Researcher: The target is a bacterial carboxypeptidase regulatory-like domain-containing protein: MNKLLFAVVFASFLASACSSGGPVNYPVAGEVILDGKPVGNKDDAVIRFETTDNKGNTSESFVVEGKYLVKLTEGNYKVSLTWSKKTGKILKTKIAGPGQESEEIIQMIPVKYGAQSTLKRDISAKNLRHDFDLKSK

The starting nanobody, numbered sequentially along its chain, is: QVQLQESGGGLVQSGGSLRLSCAASRNIRSFYIMGWYRQAPGNQRELVASINPAGSTEYVDSVKGRFTISRDIAENTVYLQMNSLNPEDTAVYYCKGELLEGNGLKDYWGKGTQVTVSS

Predicted starting complex, target first:
């Protein structure tokens, strides 16, 4: 039930000030749409970029009204998404103690873009816009 | 066609407060990030505070606890509340917004508003 990733790193462009020999971070941005509708409402959707080069680095950003901004070094990435939407139904059997009511949460992102994602992107200084037009089917 | 207009600058005594406003000509939810920068004479322009679409904020260390960035979506305005001002805060303050255009983000800047803190 705790499928929410809580690793939001808000890091405005600090890499632009730290270019002295280390890897350069670039501002990667784009739109995420599911079945024609923008993904995310405030803090319920996350896009995750994981390097494929055996370094194991992962970078994440909220997706808000279809928009994301994440700092990445150049390279090849596996991309995955989550969107955990509350349904409005209160779960009574989930309550562990007094005052801890919980609301039903449904994963809106198909598993082929989430836990079993095959989405890949090549990030370079010449191509920092990456959009995702996702289909539930 | 994107315009950012700062206001609220002026002269204030040390220890005083000012609130800067940045009115945008388009829905501020369309920006991927908005923020305030400042430039004192002879210095480089530096980030002061920023806010992302999720509402998360970042501040340069020298203003933490004294300055607060906020936004009013309905008014299409981003604010910088500046408290406990000191003479080292004297600078031209600029609003910046970043929009996705072409193959990346593009910066849009206001014309700036002068803040002068007297000792």
């Amino acid at each position: 039930m705790n499928k929410l990733l809580f690793a939001v790193v808000f890091a405005s462009f600090l890499a632009s000030a730290c270019s002295s020999g280390g890897p350069v971070n670039y501002p990667v941005a784009g739109e995420v749409i599911l079945d024609g509708k923008p993904v995310g409402n405030k803090d319920d959707a996350v896009i995750r970029f994981e390097t494929t080069d055996n370094k194991g680095n992962t970078s994440e950003s909220f997706v808000v009204e279809g928009k994301y901004l994440v700092k990445l070094t150049e390279g090849n990435y596996k991309v995955s998404l989550t969107w955990s939407k509350k349904t409005g139904k209160i779960l009574k059997t989930k309550i562990a103690g007094p005052g801890q009511e919980s609301e039903e949460i449904i994963q809106m992102i198909p598993v082929k873009y989430g836990a079993q994602s095959t989405l890949k992107r090549d990030i370079s200084a010449k191509n920092l816009r990456h959009d995702f037009d996702l289909k539930s089917k | 066609q994107v315009q950012l207009q700062e206001s609220g600058g002026g002269l204030v005594q040390s220890g005083g407060s000012l609130r800067l406003s940045c009115a945008a000509s388009r829905n501020i939810r369309s920006f991927y990030i908005m923020g305030w920068y400042r430039q004192a004479p002879g210095n480089q322009r530096e980030l002061v505070a920023s806010i992302n679409p999720a509402g998360s904020t970042e501040y340069v260390d020298s203003v933490k606890g004294r300055f607060t960035i906020s936004r009013d979506i309905a008014e299409n305005t981003v604010y910088l509340q500046m408290n406990s001002l000191n003479p080292e805060d004297t600078a031209v303050y600029y609003c910046k917004g970043e929009l996705l255009e072409g193959n990346g983000l593009k910066d849009y800047w206001g014309k700036g508003t002068q803040v002068t803190v007297s000792s």

How does it sit?

Modeller: Every structure and binding outcome here is a computed prediction, not a measurement. In the binder's CDR1, R29 forms a salt bridge with target E65, Y32 lies against target A29, G30, K67 and Y68, and I33 meets target L69. In CDR2, P53 and A54 rest on target V64 and F62. In CDR3, L100 covers target A29, G30 and R129, L105 covers target A29 and L69, and G102 and N103 hydrogen-bond to the target's K126–R129 loop.

Researcher: What is the expected outcome of E to I at position 98 with G to W at 102?

Modeller: Probably much weaker binding. Binder position 98 has no steady contact either way. G102's backbone bonded to target R129, whereas W102 only grazes that loop. The pose shifts, and although binder E101 picks up a bond to R129, contacts with target G30, V64 and L69 are lost. Tryptophan may be too bulky here.

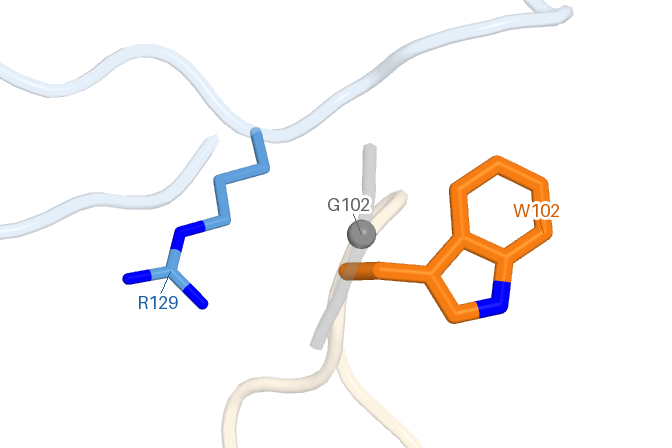
G to W at position 102 beside target R129, with the old side chain gray, the new one orange and target residues blue. The close-ups each come from a single predicted structure, whose polar contacts are dashed; the discussion ignores those that don't recur across predictions.

Researcher: Characterise S to N at position 50, E to S at 58 and L to I at 105.

Modeller: Predicted binding is impaired. Neither CDR2 position engages the target steadily, before or after. Binder I105 keeps leucine's partners and adds target P27, but CDR2 loses its hold on target F62 and V64. The starting design remains the incumbent.

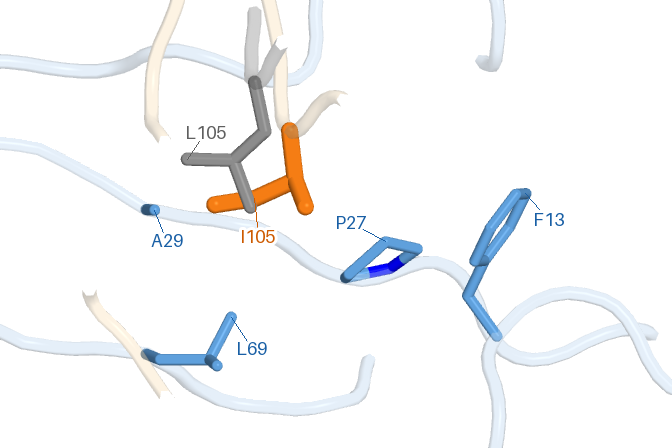
L to I at position 105, with target P27, A29 and L69.

Researcher: Would T to A at position 57 with L to I at 105 leave binding unaffected?

Modeller: No, predicted binding drops sharply, and the candidate cannot be placed reliably. Binder T57 had no steady contact, while L105 covered target A29 and L69. Isoleucine branches nearer the backbone and may fit that patch less well.

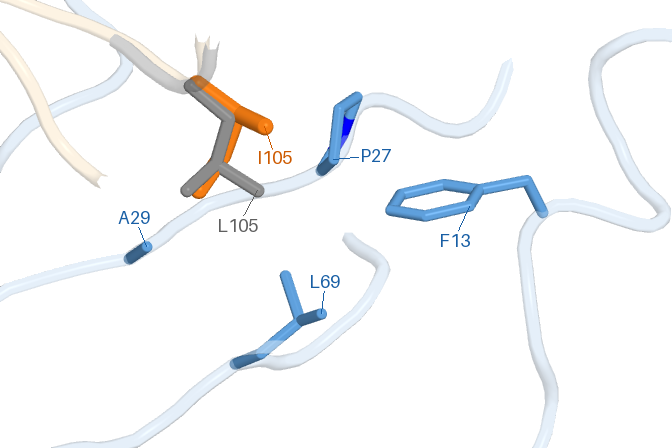
L to I at position 105, laid onto the earlier pose near target A29 and L69.

Researcher: How does S to D at position 30 with L to A at 100 alter recognition?

Modeller: Modelled recognition worsens greatly, leaving no dependable pose. Binder S30 only brushed target K67, but L100 covered target A29, G30 and R129. Losing that hydrophobic cover is the likelier cause.

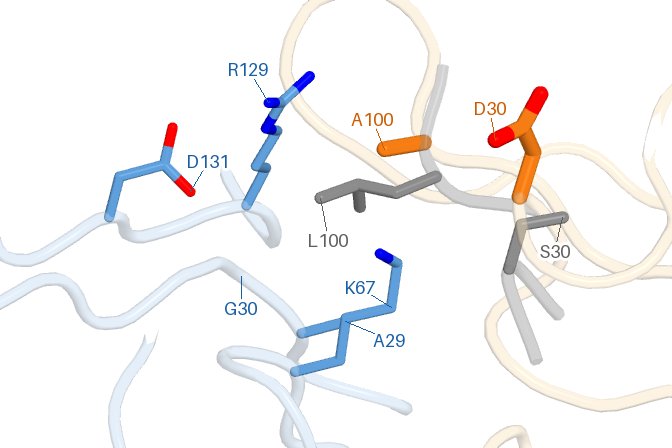
L to A at position 100 and S to D at 30, with target A29, G30, K67 and R129.

Researcher: What should we expect from T to V at position 57 with L to F at 105?

Modeller: Probably greatly diminished binding, with no trustworthy placement. A rigid ring may not fit where binder L105 met target A29 and L69, though the CDR2 edit could also contribute.

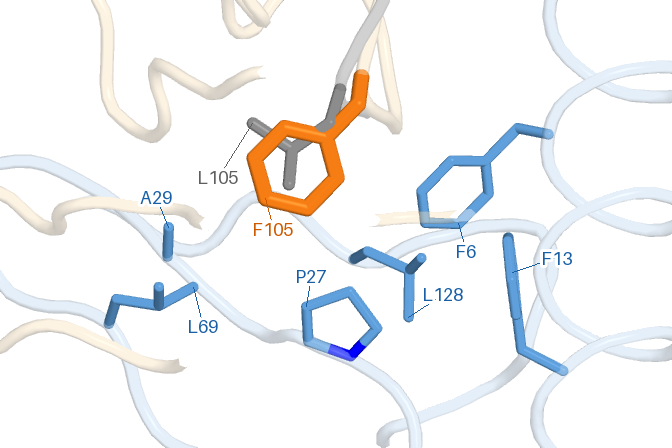
L to F at position 105, with target A29, L69 and L128.

Researcher: Characterise I to F at position 33 with E to G at 101.

Modeller: Predicted binding improves, and this candidate becomes the incumbent. Binder F33 touches target L69 more lightly than isoleucine did. Position 101, previously without steady contact, now bonds to target R129 through its backbone, and binder L100 also reaches target E31. Glycine's flexibility may help CDR3 settle, but the edits cannot be credited separately.

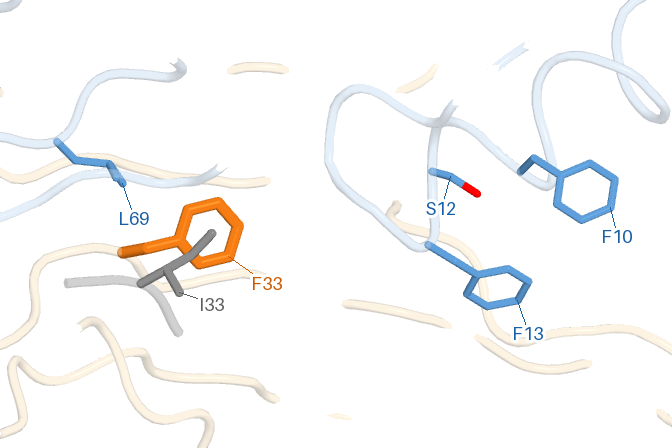
I to F at position 33, with target F10, F13 and L69.

Researcher: Is binding unaffected by L to I at both positions 100 and 105?

Modeller: No, it is predicted to fall steeply, with no convincing pose. The binder's leucines flanked target A29, one reaching R129 and the other L69. Isoleucine is similarly hydrophobic, so shape seems to matter.

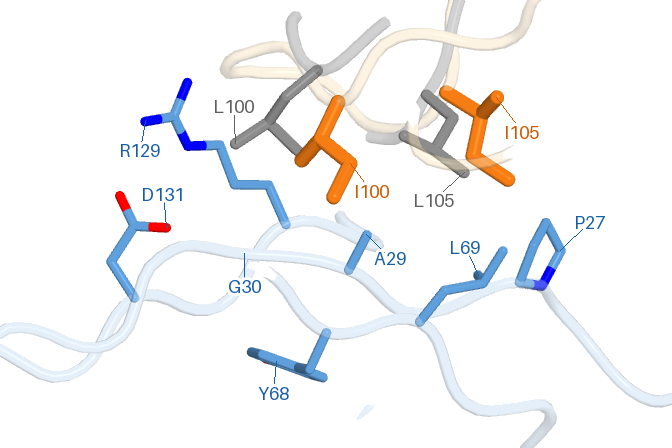
L to I at positions 100 and 105, laid onto the earlier pose near target A29, L69 and R129.

Researcher: How does S to I at position 30 with G to K at 104 change recognition?

Modeller: Predicted recognition is far worse, and the placement becomes uncertain. Binder S30 only skimmed target K67, and G104 target L128 and R129, so lost contacts explain little. Lysine might restrict the CDR3 backbone or repel R129.

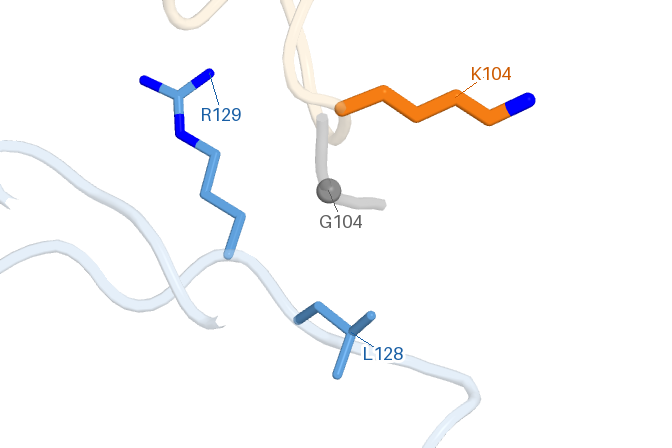
G to K at position 104, with target L128 and R129.

Researcher: What is the expected outcome of L to M at position 100 with L to S at 105?

Modeller: Probably much weaker binding, without a reliable pose. Serine is small and polar, a poor substitute against target A29 and L69, and flexible methionine may cover target G30 and R129 less snugly.

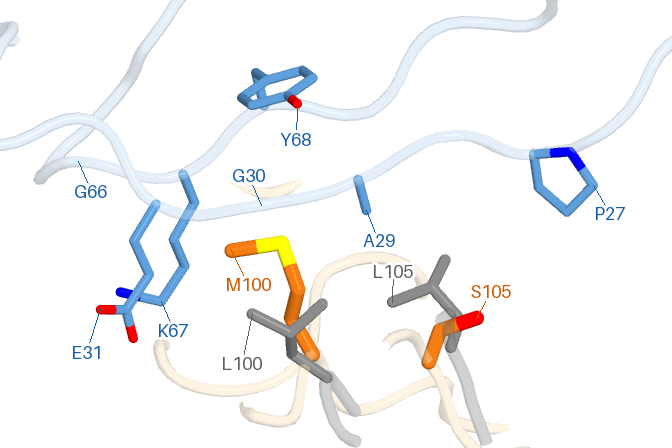
L to M at position 100 and L to S at 105, laid onto the earlier pose near target P27, A29 and G30.

Researcher: Characterise Y to L at position 32, L to P at 100 and G to R at 104.

Modeller: Predicted binding is severely impaired, and no clear pose emerges. Leucine lacks binder Y32's ring and its hydroxyl, the likely partner in a hydrogen bond to target G30's backbone. Proline shortens L100's reach, and arginine brings positive charge near target R129. Any of these could be responsible.

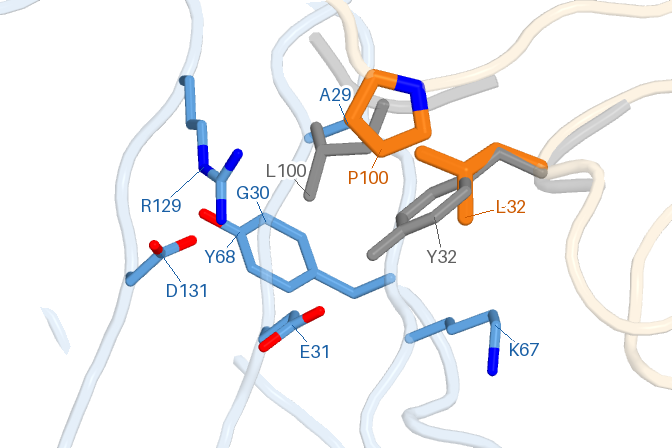
Y to L at position 32 and L to P at 100, laid onto the earlier pose near target G30, K67, Y68 and R129.

Researcher: Would S to D at position 30, G to P at 102 and N to R at 103 leave binding unaffected?

Modeller: No, predicted binding rises, and all three edits enter the incumbent. The contacts hardly explain it. Binder position 30 still brushes target K67, 102 grazes target N127 and R129, and 103 pairs backbone to backbone with target L128 and R129. Proline may stiffen CDR3, and aspartate may complement K67's charge. Its tolerance here points towards alanine at 100 in the earlier loss.

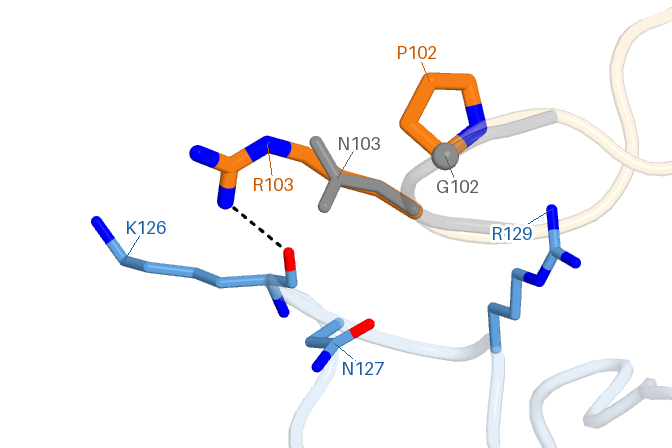
N to R at position 103 and G to P at 102, with target K126, N127 and R129.

Researcher: How does E to I at position 98 with L to F at 100 alter recognition?

Modeller: Modelled recognition worsens markedly, with no dependable placement. Binder E98 only skimmed target L69. Phenylalanine may be too large for L100's seat over target A29, G30 and R129, but isoleucine at 98 also featured in another large loss.

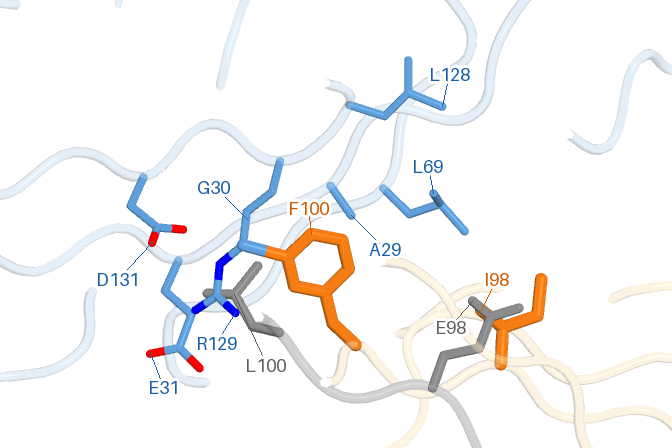
L to F at position 100 and E to I at 98, with target A29, G30, L69 and R129.

Researcher: What should we expect from P to F at position 53 with T to L at 57?

Modeller: Probably improved binding, making this the incumbent. Binder P53 met only target V64, while F53 also spreads over target K67, Y68 and L69. The pose shifts and binder Y32 stops packing against target G30. Position 57 still has no steady contact, so the ring's broader nonpolar cover is the likelier source of the gain.

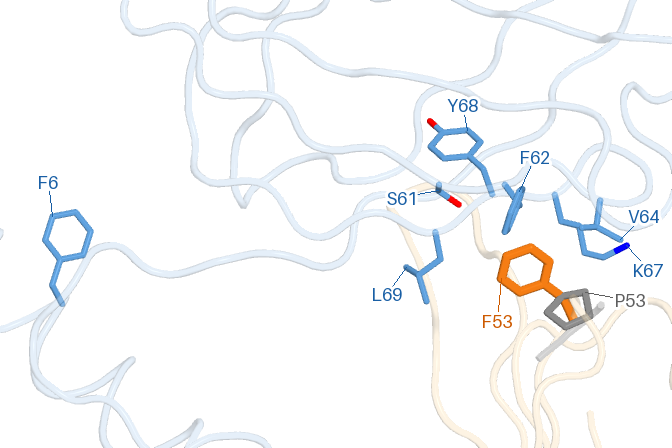
P to F at position 53, with target V64, K67, Y68 and L69.

Researcher: Characterise R to M at position 103, G to T at 104 and L to F at 105.

Modeller: Predicted binding is greatly impaired, despite added contacts. Binder M103 keeps the backbone pairing and meets target N127, T104 presses on target L128, and F105 retains target A29 and L69. The pose shifts, and binder L100 leaves target G30 while gaining a backbone bond to target R129. Extra bulk at 104 and 105 may displace CDR3.

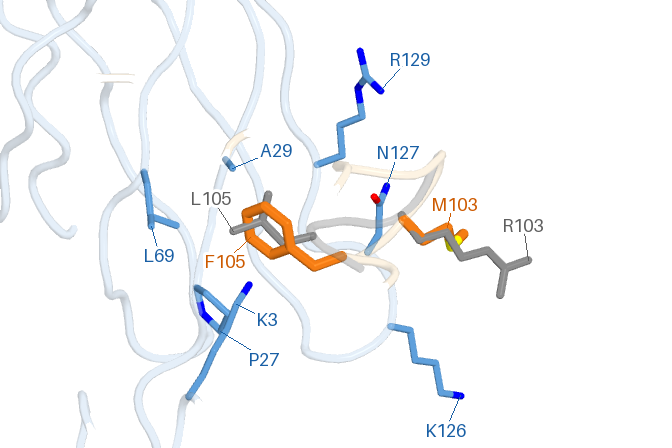
R to M at position 103 and L to F at 105, with target A29, L69, N127 and R129.

Researcher: Is binding unaffected by L to N at position 100 with R to G at 103?

Modeller: No, predicted binding drops. Binder N100 hydrogen-bonds to target A29 and R129 but loses target G30, while binder Y32 gains target L69. G103 gives up the backbone pairing with target L128 and R129, and binder G101 loses its bond to R129. Glycine may leave the loop too loose, so the incumbent stands.

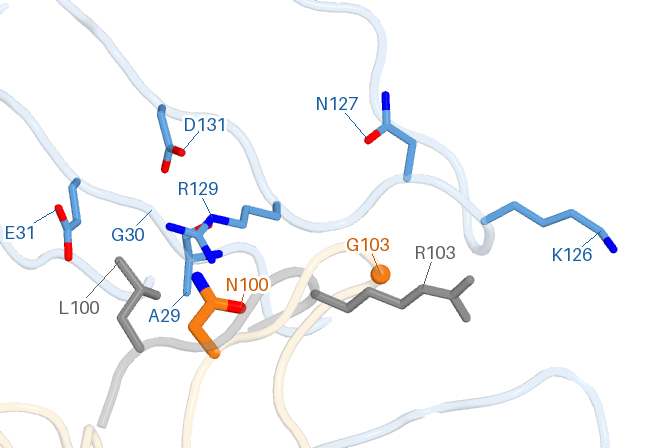
L to N at position 100 and R to G at 103, with target A29, G30, N127 and R129.

Researcher: Which design is best overall?

Modeller: The one carrying D30, F33, F53, L57, G101, P102 and R103. It has a confidently modelled interface and far better predicted binding than the start: QVQLQESGGGLVQSGGSLRLSCAASRNIRDFYFMGWYRQAPGNQRELVASINFAGSLEYVDSVKGRFTISRDIAENTVYLQMNSLNPEDTAVYYCKGELLGPRGLKDYWGKGTQVTVSS

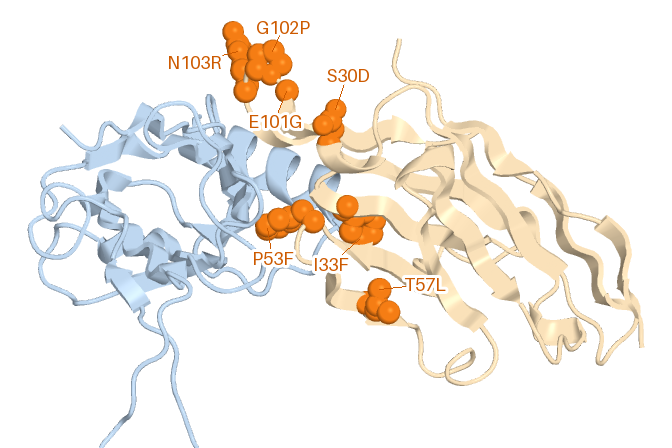
The final complex, with the target pale blue, the binder pale orange and side chains that differ from the start as orange spheres.

Researcher: What does this target want from a binder?

Modeller: Edits always came in groups, so single-position preferences are inferences. The predictions favor leucines at binder positions 100 and 105 around target A29, and aromatic rings at 32 and 53 against target K67 and Y68. Binder R29, never edited, supplies a positive charge for target E65. Target L128 and R129 are held by CDR3 backbone bonds from positions 101 and 103, best in a loop with glycine at 101, proline at 102 and arginine at 103. The predictions disfavor replacing either leucine, even with isoleucine, as well as tryptophan at 102, glycine at 103, a side chain at 104 and isoleucine at 98.